The target is a DUF465 domain-containing protein from Pseudomonadota, or possibly one domain of it.

Target sequence: MTVESIAVSNNQPVELFDARSRIAHLEAKVEQADYLLAEALDSSVDYEDMLRKMQMAQKTLKEALGQERELMRLA

Starting antibody Fv, with heavy and light chains each numbered sequentially: VH: EVQLVESGGGLVQPGGSLRLSCAASGFTFRVYFIHWVRQAPGKGLEWVASIDLRRGNTYYADSVKGRFTISADTSKNTAYLQMNSLRAEDTAVYYCARGSGLGLEYWGQGTLVTVSS VL: DIQMTQSPSSLSASVGDRVTITCRASQRLDDYESVAWYQQKPGKAPKLLIYSTDYLQSGVPSRFSGSRSGTDFTLTISSLQPEDFATYYCQQFYFSRPGTFGQGTKVEIK

This is the structural model for those sequences.
């Protein structure tokens, strides 16, 4: 599944294909945050990198909730 | 300390097979991706394959898809690259690397694979 | 697969110069794509400098920075040091999925 075929549907009226594309993107964001948090808990990761991974995971989850992207589109 | 040690490289004829190993230590193996990246003599880096050790997903470059298989044995903290139907263009130093936070953080020393008649 | 076209292929610079290296993605990227930047010296494995487009890896000097504008990703060295003469590579990621490398940029002493 290509990135462009999914992304093209984000601003269209809700349809079955558009909804599936949005769900796939949300699942990928949650998955990325989960990987970042799992890495942050590993003992081989130093404190600075742990904090960065936690901050990146938080940003990714905020984007999944649509808050920053929605605000950017309305501004 | 994080360590990745590649082994299994050598000389092989075209059409042959070889299995590379990547022995890992110093980190929680199953929370990361393990990657194989190769570099032909005098050339740039080429991503080859990756395995997501948490979910078992695998990813391959188009140039090796169908010929190479990445796998892992979590009980041995070891990843593998099974290389079949080898071609001259597969000649390279093969590195394994750890990373899944949007970059490859730790790399092994590499193992040389030479495919020649 | 997305192709990463890296430019320039080589450059000559003096200590203290500002150096800029660019990778351009062949397909439209969105907010899910990022790049990592690596430094490689002869006979050594690559070293991660920048991950997730603009995050500095621990232990990497602050003179290195990364940025994005559309499909262009840029590595900048604000004041080149003698130890920075090396070959630099970008690598594309889509979320946490690794992708292809750029062709490399060799930075040489003028």
């Amino acid at each position: 599944m290509t990135v462009e075929s999914i992304a093209v549907s984000n601003n269209q009226p809700v349809e079955l294909f558009d909804a599936r594309s949005r769900i796939a993107h949300l699942e990928a964001k949650v998955e990325q945050a989960d990987y970042l948090l799992a890495e942050a808990l590993d003992s081989s990761v130093d404190y600075e990198d742990m904090l960065r991974k936690m901050q990146m995971a938080q940003k990714t989850l905020k984007e999944a909730l649509g808050q920053e992207r929605e605000l950017m589109r309305l501004a | 300390e994080v360590q990745l040690v590649e082994s299994g490289g050598g000389l092989v004829q075209p059409g042959g097979s070889l299995r590379l190993s990547c022995a890992a230590s110093g980190f929680t193996f199953r929370v990361y991706f393990i990657h194989w990246v190769r570099q032909a003599p005098g050339k740039g880096l080429e991503w080859v394959a990756s395995i997501d050790l948490r979910r078992g997903n695998t990813y391959y470059a188009d140039s090796v898809k169908g010929r190479f298989t990445i796998s892992a044995d979590t009980s041995k903290n070891t990843a593998y690259l099974q290389m079949n139907s080898l071609r001259a263009e597969d000649t390279a130093v093969y590195y394994c690397a750890r990373g899944s936070g949007l970059g490859l953080e730790y790399w092994g020393q590499g193992t040389l694979v030479t495919v020649s008649s | 697969d997305i192709q990463m076209t890296q430019s320039p292929s080589s450059l000559s610079a003096s200590v203290g110069d500002r150096v800029t290296i660019t990778c351009r993605a062949s397909q439209r990227l969105d907010d899910y794509e990022s790049v990592a930047w690596y430094q490689q010296k002869p006979g050594k494995a690559p070293k991660l400098l920048i991950y997730s487009t603009d995050y500095l890896q621990s232990g990497v000097p602050s003179r290195f920075s990364g940025s994005r504008s559309g499909t262009d990703f840029t590595l900048t060295i604000s004041s080149l040091q003698p130890e920075d003469f090396a070959t630099y590579y970008c690598q594309q990621f889509y979320f946490s999925r690794p992708g292809t490398f750029g062709q490399g940029t060799k930075v040489e002493i003028k």

Every structure and effect described here is a computed prediction, and none rests on a binding measurement.

The first mutant is heavy Arg55Leu, in CDR-H2. The arginine forms a salt bridge with target Glu31, hydrogen-bonds to target Tyr35 and lies against both. The mutant is predicted to bind more weakly than the starting design, which remains the current lead. Leucine keeps only the contact with Tyr35, and new light-chain contacts with target His25 do not compensate. A likely reason is that a hydrocarbon side chain cannot replace the polar bonds, leaving Glu31 without a positive partner in this design.

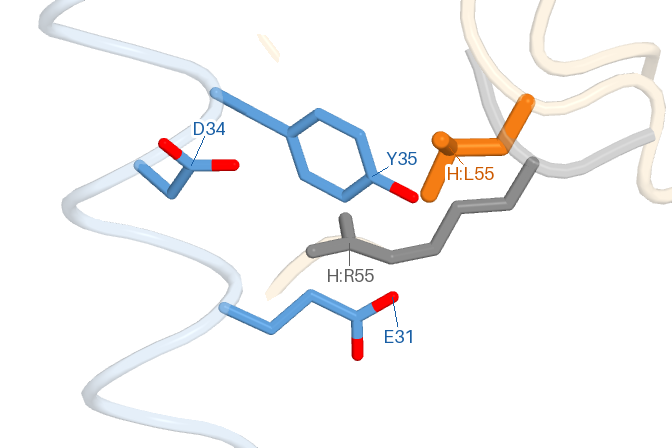
Heavy Arg55Leu beside target Glu31, Asp34 and Tyr35, with the old side chain in gray, the new one in orange and target residues in blue. In every panel, a dashed line is a polar contact in that particular model; some don't hold up in repeat predictions, and the text doesn't count them.

Next comes light Ser96Lys, in CDR-L3, where the serine only grazes target Gln32 and Tyr35. This substitution is predicted to boost binding, and the mutant becomes the current lead. The lysine lies along target Glu31 and forms a salt bridge with it, while heavy Arg55 keeps its own bridge but loses its packing there. Heavy Leu102 also gains contact with target Met56, and light Asp31 a backbone hydrogen bond to target Lys29. The benefit probably comes from replacing a nearly idle residue with one long enough to bring a positive charge to the carboxylate.

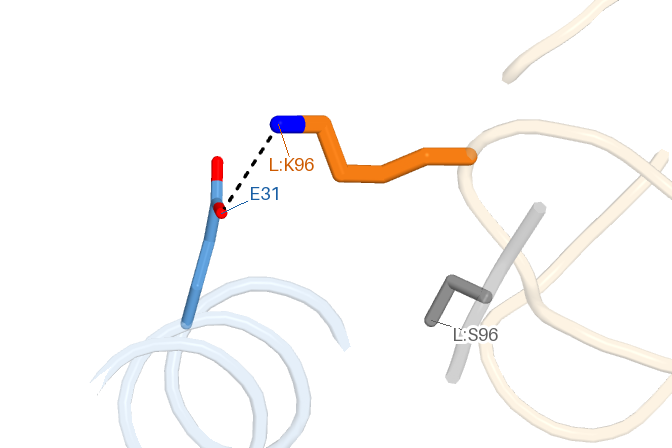
Light Ser96Lys and target Glu31, with the old binder laid onto the new pose.

Heavy Tyr32Val alters a CDR-H1 residue whose ring rests against target Glu39 and Asp42 and which hydrogen-bonds to Asp42. By the model, the mutant is less likely to bind than the current lead. Valine makes no lasting contact with the target. It is presumably too short to reach this acidic patch at the end of the helix, and it has no hydroxyl to offer.

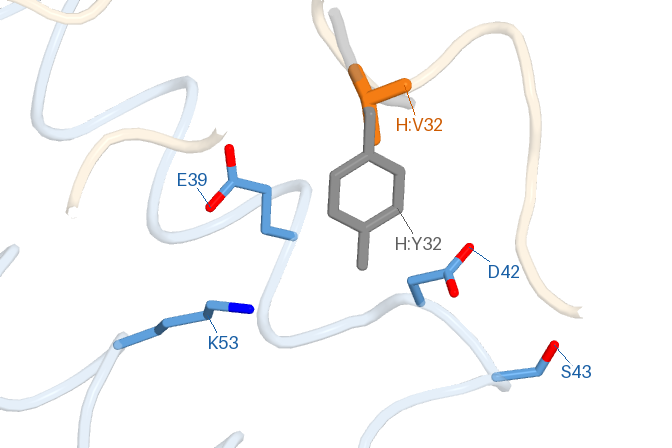
Heavy Tyr32Val near target Glu39, Asp42, Ser43 and Lys53.

Heavy Tyr32Arg + heavy Arg55Asn + light Lys96Tyr changes that same tyrosine together with the residues that bridge to target Glu31, of which Arg55 also touches target Tyr35. The combination is predicted to be severely damaging, and the current lead stays. The model cannot place this mutant on the target with confidence, so its contacts cannot be interpreted. Removing the positive charges around Glu31 while disturbing the Asp42 contact is a plausible cause, but no single substitution can be blamed.

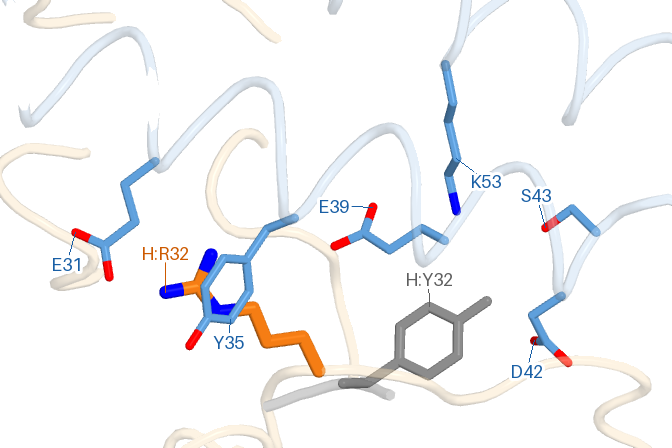
Heavy Tyr32Arg, with the mutant laid onto the earlier design's pose, and target residues including Glu39, Asp42 and Ser43.

The next mutant is heavy Arg54Trp + light Asp31Ser + light Phe95His. Heavy Arg54 forms a salt bridge with target Asp34 and leans on target Tyr35. Light Asp31, in CDR-L1, touches target Lys29, with a backbone hydrogen bond, and also bonds to target Gln67. Light Phe95 covers target Glu31, Gln32 and Tyr35. Binding is predicted to be much weaker than for the current lead. The tryptophan sits against target Tyr35 and Ala38, and heavy Arg55 picks up the bridge to Asp34. The serine bonds to target His25 and keeps the Lys29 backbone bond, but loses Gln67. The histidine touches the same residues as phenylalanine did. A smaller, more polar ring may pack less well there, though these contacts do not clearly explain so large a drop.

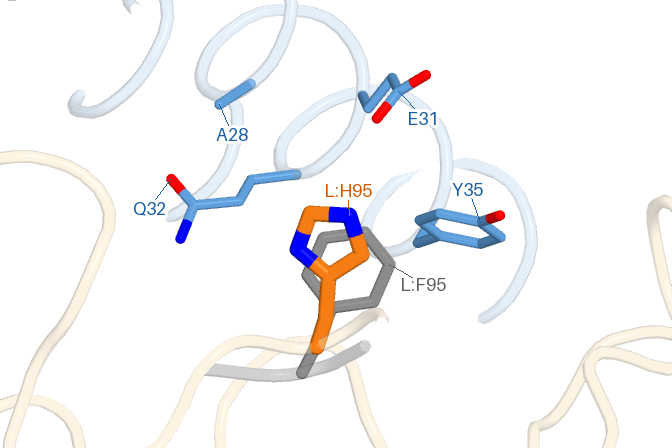
Light Phe95His against target Ala28, Glu31, Gln32 and Tyr35.

In light Asp30Tyr + light Tyr32Trp + light Lys96Phe, the original aspartate just brushes target His25, the tyrosine lies against target His25 and Ala28, and the lysine pairs with target Glu31. The set is predicted to diminish binding sharply and is not kept. Both new CDR-L1 rings meet His25, with the tryptophan hydrogen-bonding to it, and the phenylalanine settles against target Gln32, Tyr35 and Leu36. The lysine's salt bridge is gone, as are the hydrogen bonds of light Asp31 and a backbone bond from heavy Gly101 to target Glu39. Extra aromatic surface seems a poor exchange for these polar interactions.

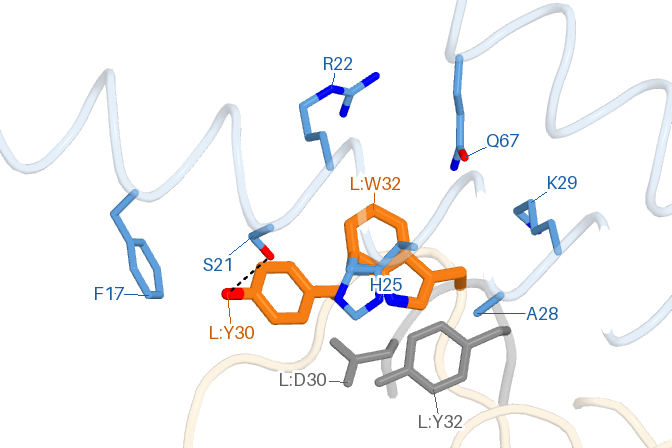
Light Tyr32Trp and light Asp30Tyr among target residues including His25, Ala28, Lys29 and Gln67.

Light Tyr32Asn, on its own, replaces the ring that rests on target His25 and Ala28. It is predicted to be tolerated, with no gain, so the current lead is unchanged. The asparagine makes only glancing contact with target His25, Ala28, Lys29 and Gln32. This suggests that the ring contributes little in this design, in contrast to heavy Tyr32: a visible contact is not necessarily an important one.

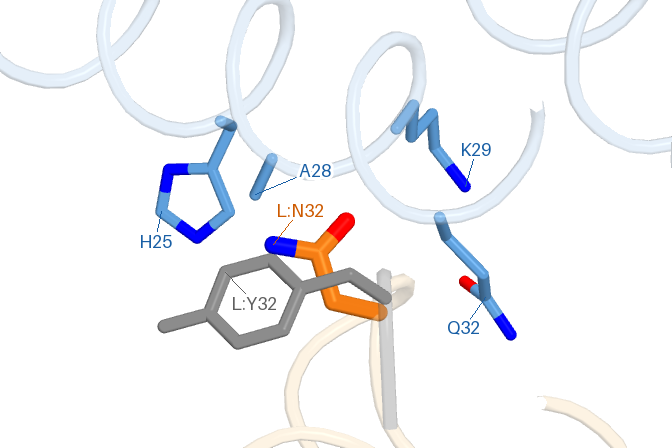
Light Tyr32Asn facing target His25, Ala28, Lys29 and Gln32.

Light Ser58Asn lies in CDR-L2, where the serine hardly reaches target Glu48, Asp49 and Arg52. The model rates the mutant about as likely to bind as the current lead, which stays in place. The longer asparagine does settle against Arg52, but this contact at the rim of the interface apparently adds little.

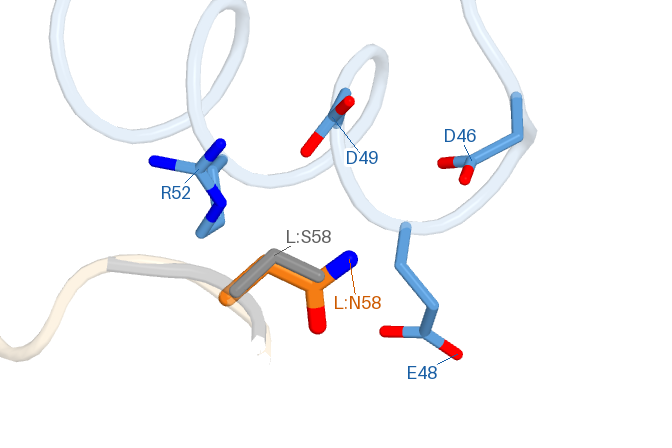
Light Ser58Asn near target Asp46, Glu48, Asp49 and Arg52.

Heavy Arg54Met + heavy Arg55Met + light Gln57Trp replaces the arginines that bridge to target Asp34 and Glu31 and flank target Tyr35, along with a CDR-L2 glutamine that skims target Arg52. Predicted binding is essentially unchanged, and the mutant is not carried forward. Heavy Met54 stays against Tyr35, while heavy Met55 only grazes it. The tryptophan and heavy Leu102 both gain contact with Arg52, and heavy Tyr32 loses its hold on target Asp42. Why is losing Arg55 tolerated here? Possibly because light Lys96, absent from the Arg55Leu mutant, now serves Glu31. The new packing around Arg52 may also offset the losses.

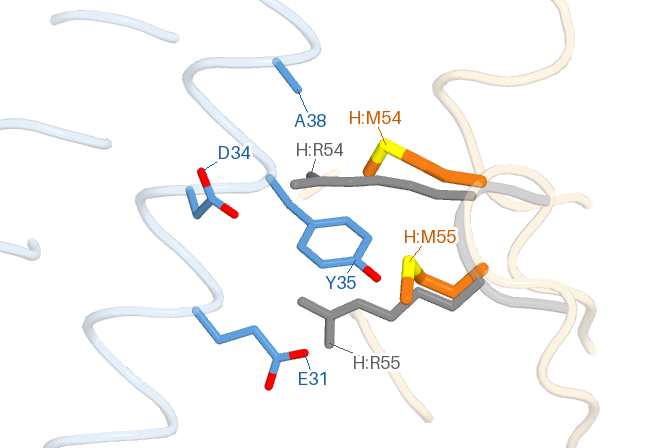
Heavy Arg54Met and heavy Arg55Met beside target Glu31, Asp34, Tyr35 and Ala38.

Light Asp30Gln + light Tyr55Asn + light Leu56Val involves a tyrosine that lies over target Met56 and Lys59, while the aspartate and leucine make faint contact with target His25 and Arg52, respectively. Together the substitutions are predicted to be neutral, leaving the current lead as it is. The glutamine hydrogen-bonds to His25, the asparagine retains little of the ring's contact, and the valine has no stable partner. Light Asp54 gains a salt bridge with Lys59. Either the new polar bonds balance the lost packing, or these positions matter little.

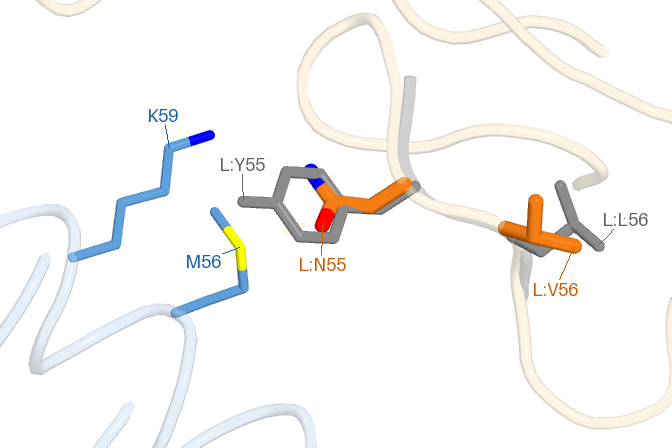
Light Tyr55Asn and light Leu56Val near target Met56 and Lys59.

Now consider heavy Gly101Tyr + light Asp30Tyr + light Asp31Ile. The glycine, in CDR-H3, hydrogen-bonds through its backbone to target Glu39. Light Asp30 is at the fringe of target His25, and light Asp31 bonds to target Lys29 and Gln67. This mutant is far less likely to bind, by the model, and is set aside. Heavy Tyr101 contacts target Gln32, Leu36 and Met56 but gives up the Glu39 bond. Light Tyr30 reaches target Ala7, and the isoleucine keeps the Lys29 backbone bond while touching Gln67 without a hydrogen bond. Stripping acidic side chains from near Lys29 may be costly, or tyrosine may be too bulky at heavy 101; this mutant cannot separate the two.

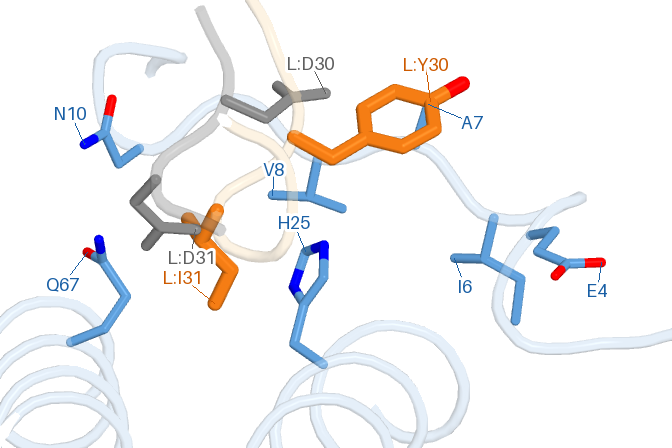
Light Asp31Ile and light Asp30Tyr with target residues including Ala7, His25 and Gln67.

Heavy Gly101Pro + heavy Leu102Phe + light Ser58Asn again changes the glycine that bonds to target Glu39. Its leucine neighbor touches target Leu36, Lys53 and Met56, and the serine sits loosely by target Glu48, Asp49 and Arg52. The mutant is predicted to bind more tightly and takes over as the current lead. Proline trades the backbone bond for packing against target Gln32, Tyr35 and Leu36, and phenylalanine spans Gln32, Leu36 and Met56. The asparagine hydrogen-bonds to Asp49 and rests on Arg52, while light Tyr32 and Tyr94 gain contacts with Gln32. Because Ser58Asn alone made no predicted difference, the CDR-H3 pair is the likelier source of the gain, although neither member is isolated. Proline may stiffen the loop while both rings cover a largely nonpolar patch between the target's helices.

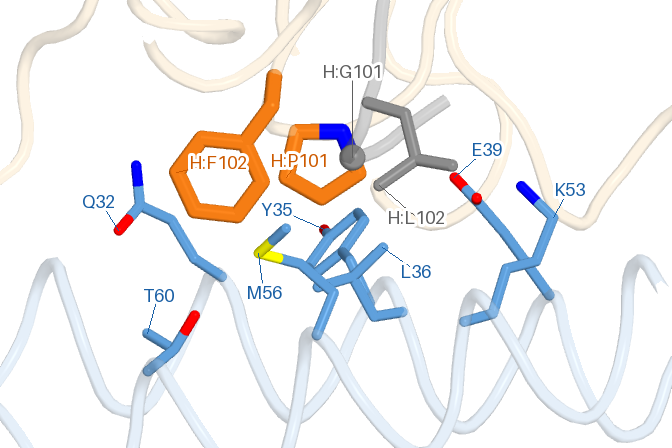
Heavy Leu102Phe and heavy Gly101Pro with target residues including Gln32, Tyr35, Leu36 and Met56.

On this new background comes heavy Arg55Tyr + heavy Phe102Ile + light Tyr32Asn. The arginine bridges to target Glu31, and the phenylalanine covers target Gln32, Leu36 and Met56. Light Tyr32 touches target His25 and Ala28 and has a backbone bond to Gln32. The combination is predicted to be damaging, so the current lead holds. Heavy Tyr55 lies against target Tyr35, the isoleucine contacts target Leu36, Arg52 and Met56, and the asparagine meets target Lys29. Heavy 102, light 32 and light Tyr94 all lose contact with Gln32. Thinner packing there, along with the lost Glu31 bridge, probably outweighs new polar bonds to Arg52 and His25.

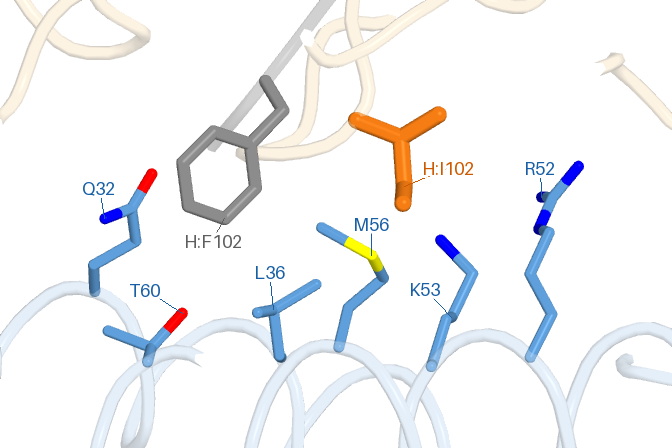
Heavy Phe102Ile with target residues including Gln32, Leu36, Arg52 and Met56.

Heavy Gly99Asn adds a side chain at a CDR-H3 position that scarcely touches target Glu39. The substitution is predicted to diminish binding and is dropped. Asparagine is just as distant from the target, and the only loss is the contact between light Asp31 and target His25. The contacts do not explain the result; the loop may need glycine's small size or backbone freedom.

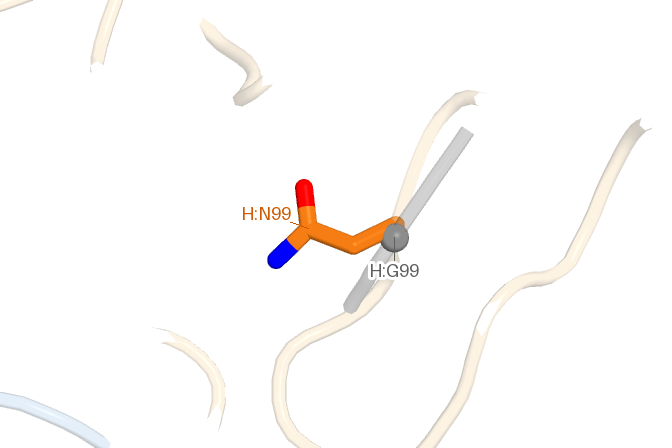
Heavy Gly99Asn, with no target residue close enough to be drawn.

Light Lys96Ala shortens the side chain that runs along target Glu31 and pairs with its charge. The mutant is predicted to bind far more weakly than the current lead. Alanine only brushes target Gln32, and light Asp31 and Tyr32 lose contacts with target His25, Ala28 and Gln32. Heavy Arg54 and Arg55 gain contacts without rescuing the design. Together with Ser96Lys, this single substitution suggests that the lysine both satisfies Glu31 and helps seat the light chain.

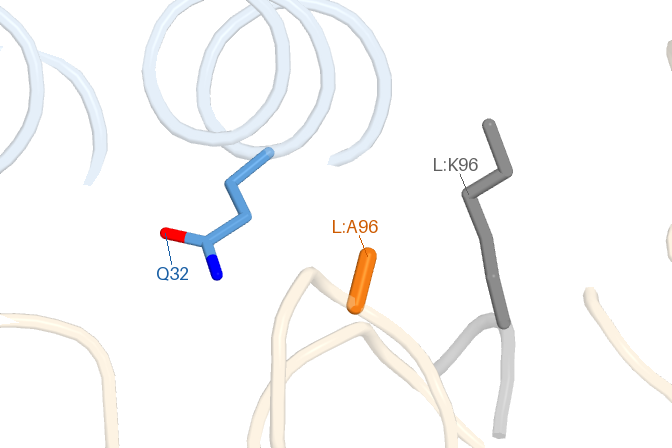
Light Lys96Ala and target Gln32, with the old binder laid onto the new pose.

In heavy Tyr106Glu + light Tyr51Leu + light Asn58Lys, heavy Tyr106 starts at the margin of target Asp49, the framework residue light Tyr51 lies against target Met56, and the asparagine contacts target Asp49 and Arg52. The set is predicted to be tolerated but brings no advantage, and it is not adopted. The glutamate finds no steady partner, leucine preserves the Met56 contact, and lysine forms a salt bridge with target Asp46 while still touching Asp49 and Arg52. A salt bridge at this edge may be worth little because water competes for both charges, though the other changes could mask its effect.

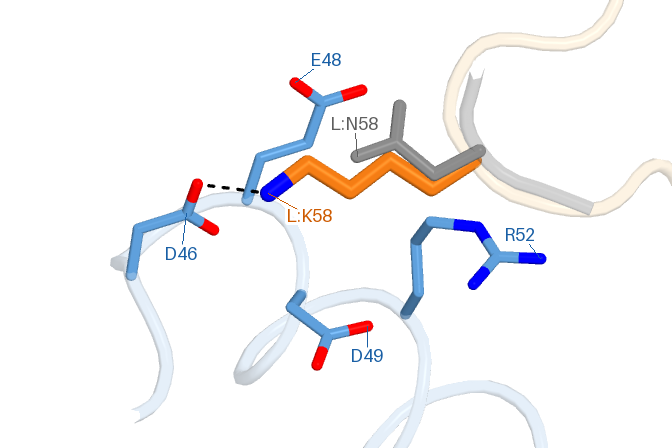
Light Asn58Lys near target Asp46, Glu48, Asp49 and Arg52.

The best design overall carries heavy Gly101Pro + heavy Leu102Phe + light Ser58Asn + light Ser96Lys. It is predicted to bind far more tightly than the starting design, with a confidently modelled interface.

Final sequence: VH: EVQLVESGGGLVQPGGSLRLSCAASGFTFRVYFIHWVRQAPGKGLEWVASIDLRRGNTYYADSVKGRFTISADTSKNTAYLQMNSLRAEDTAVYYCARGSPFGLEYWGQGTLVTVSS VL: DIQMTQSPSSLSASVGDRVTITCRASQRLDDYESVAWYQQKPGKAPKLLIYSTDYLQNGVPSRFSGSRSGTDFTLTISSLQPEDFATYYCQQFYFKRPGTFGQGTKVEIK

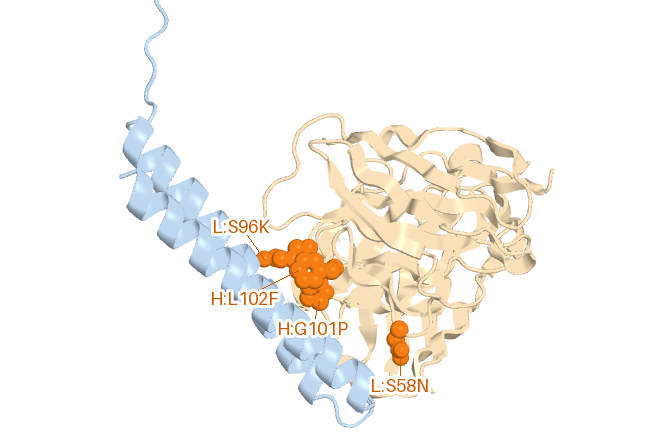
The whole final complex, with the target in pale blue, the binder in pale orange and the side chains that differ from the start as orange spheres.

Against this target, the predictions most clearly favor a long, positive side chain at light 96, paired with target Glu31. They also favor tyrosine at heavy 32, reaching target Glu39 and Asp42, and glycine at heavy 99. Proline and phenylalanine at heavy 101 and 102 are favored as a pair, covering target Gln32, Tyr35, Leu36 and Met56. Light Asp31 and Phe95 are worth keeping, though the evidence comes only from combined mutants. Heavy Arg54 and Arg55 complement target Asp34 and Glu31, but appear less essential once light Lys96 is present. CDR-L2 accepts varied side chains with little predicted effect.

The predictions argue against small or aromatic replacements for light Lys96, against shortening heavy Tyr32, and against combinations that trade the polar contacts of CDR-L1 for hydrophobic bulk.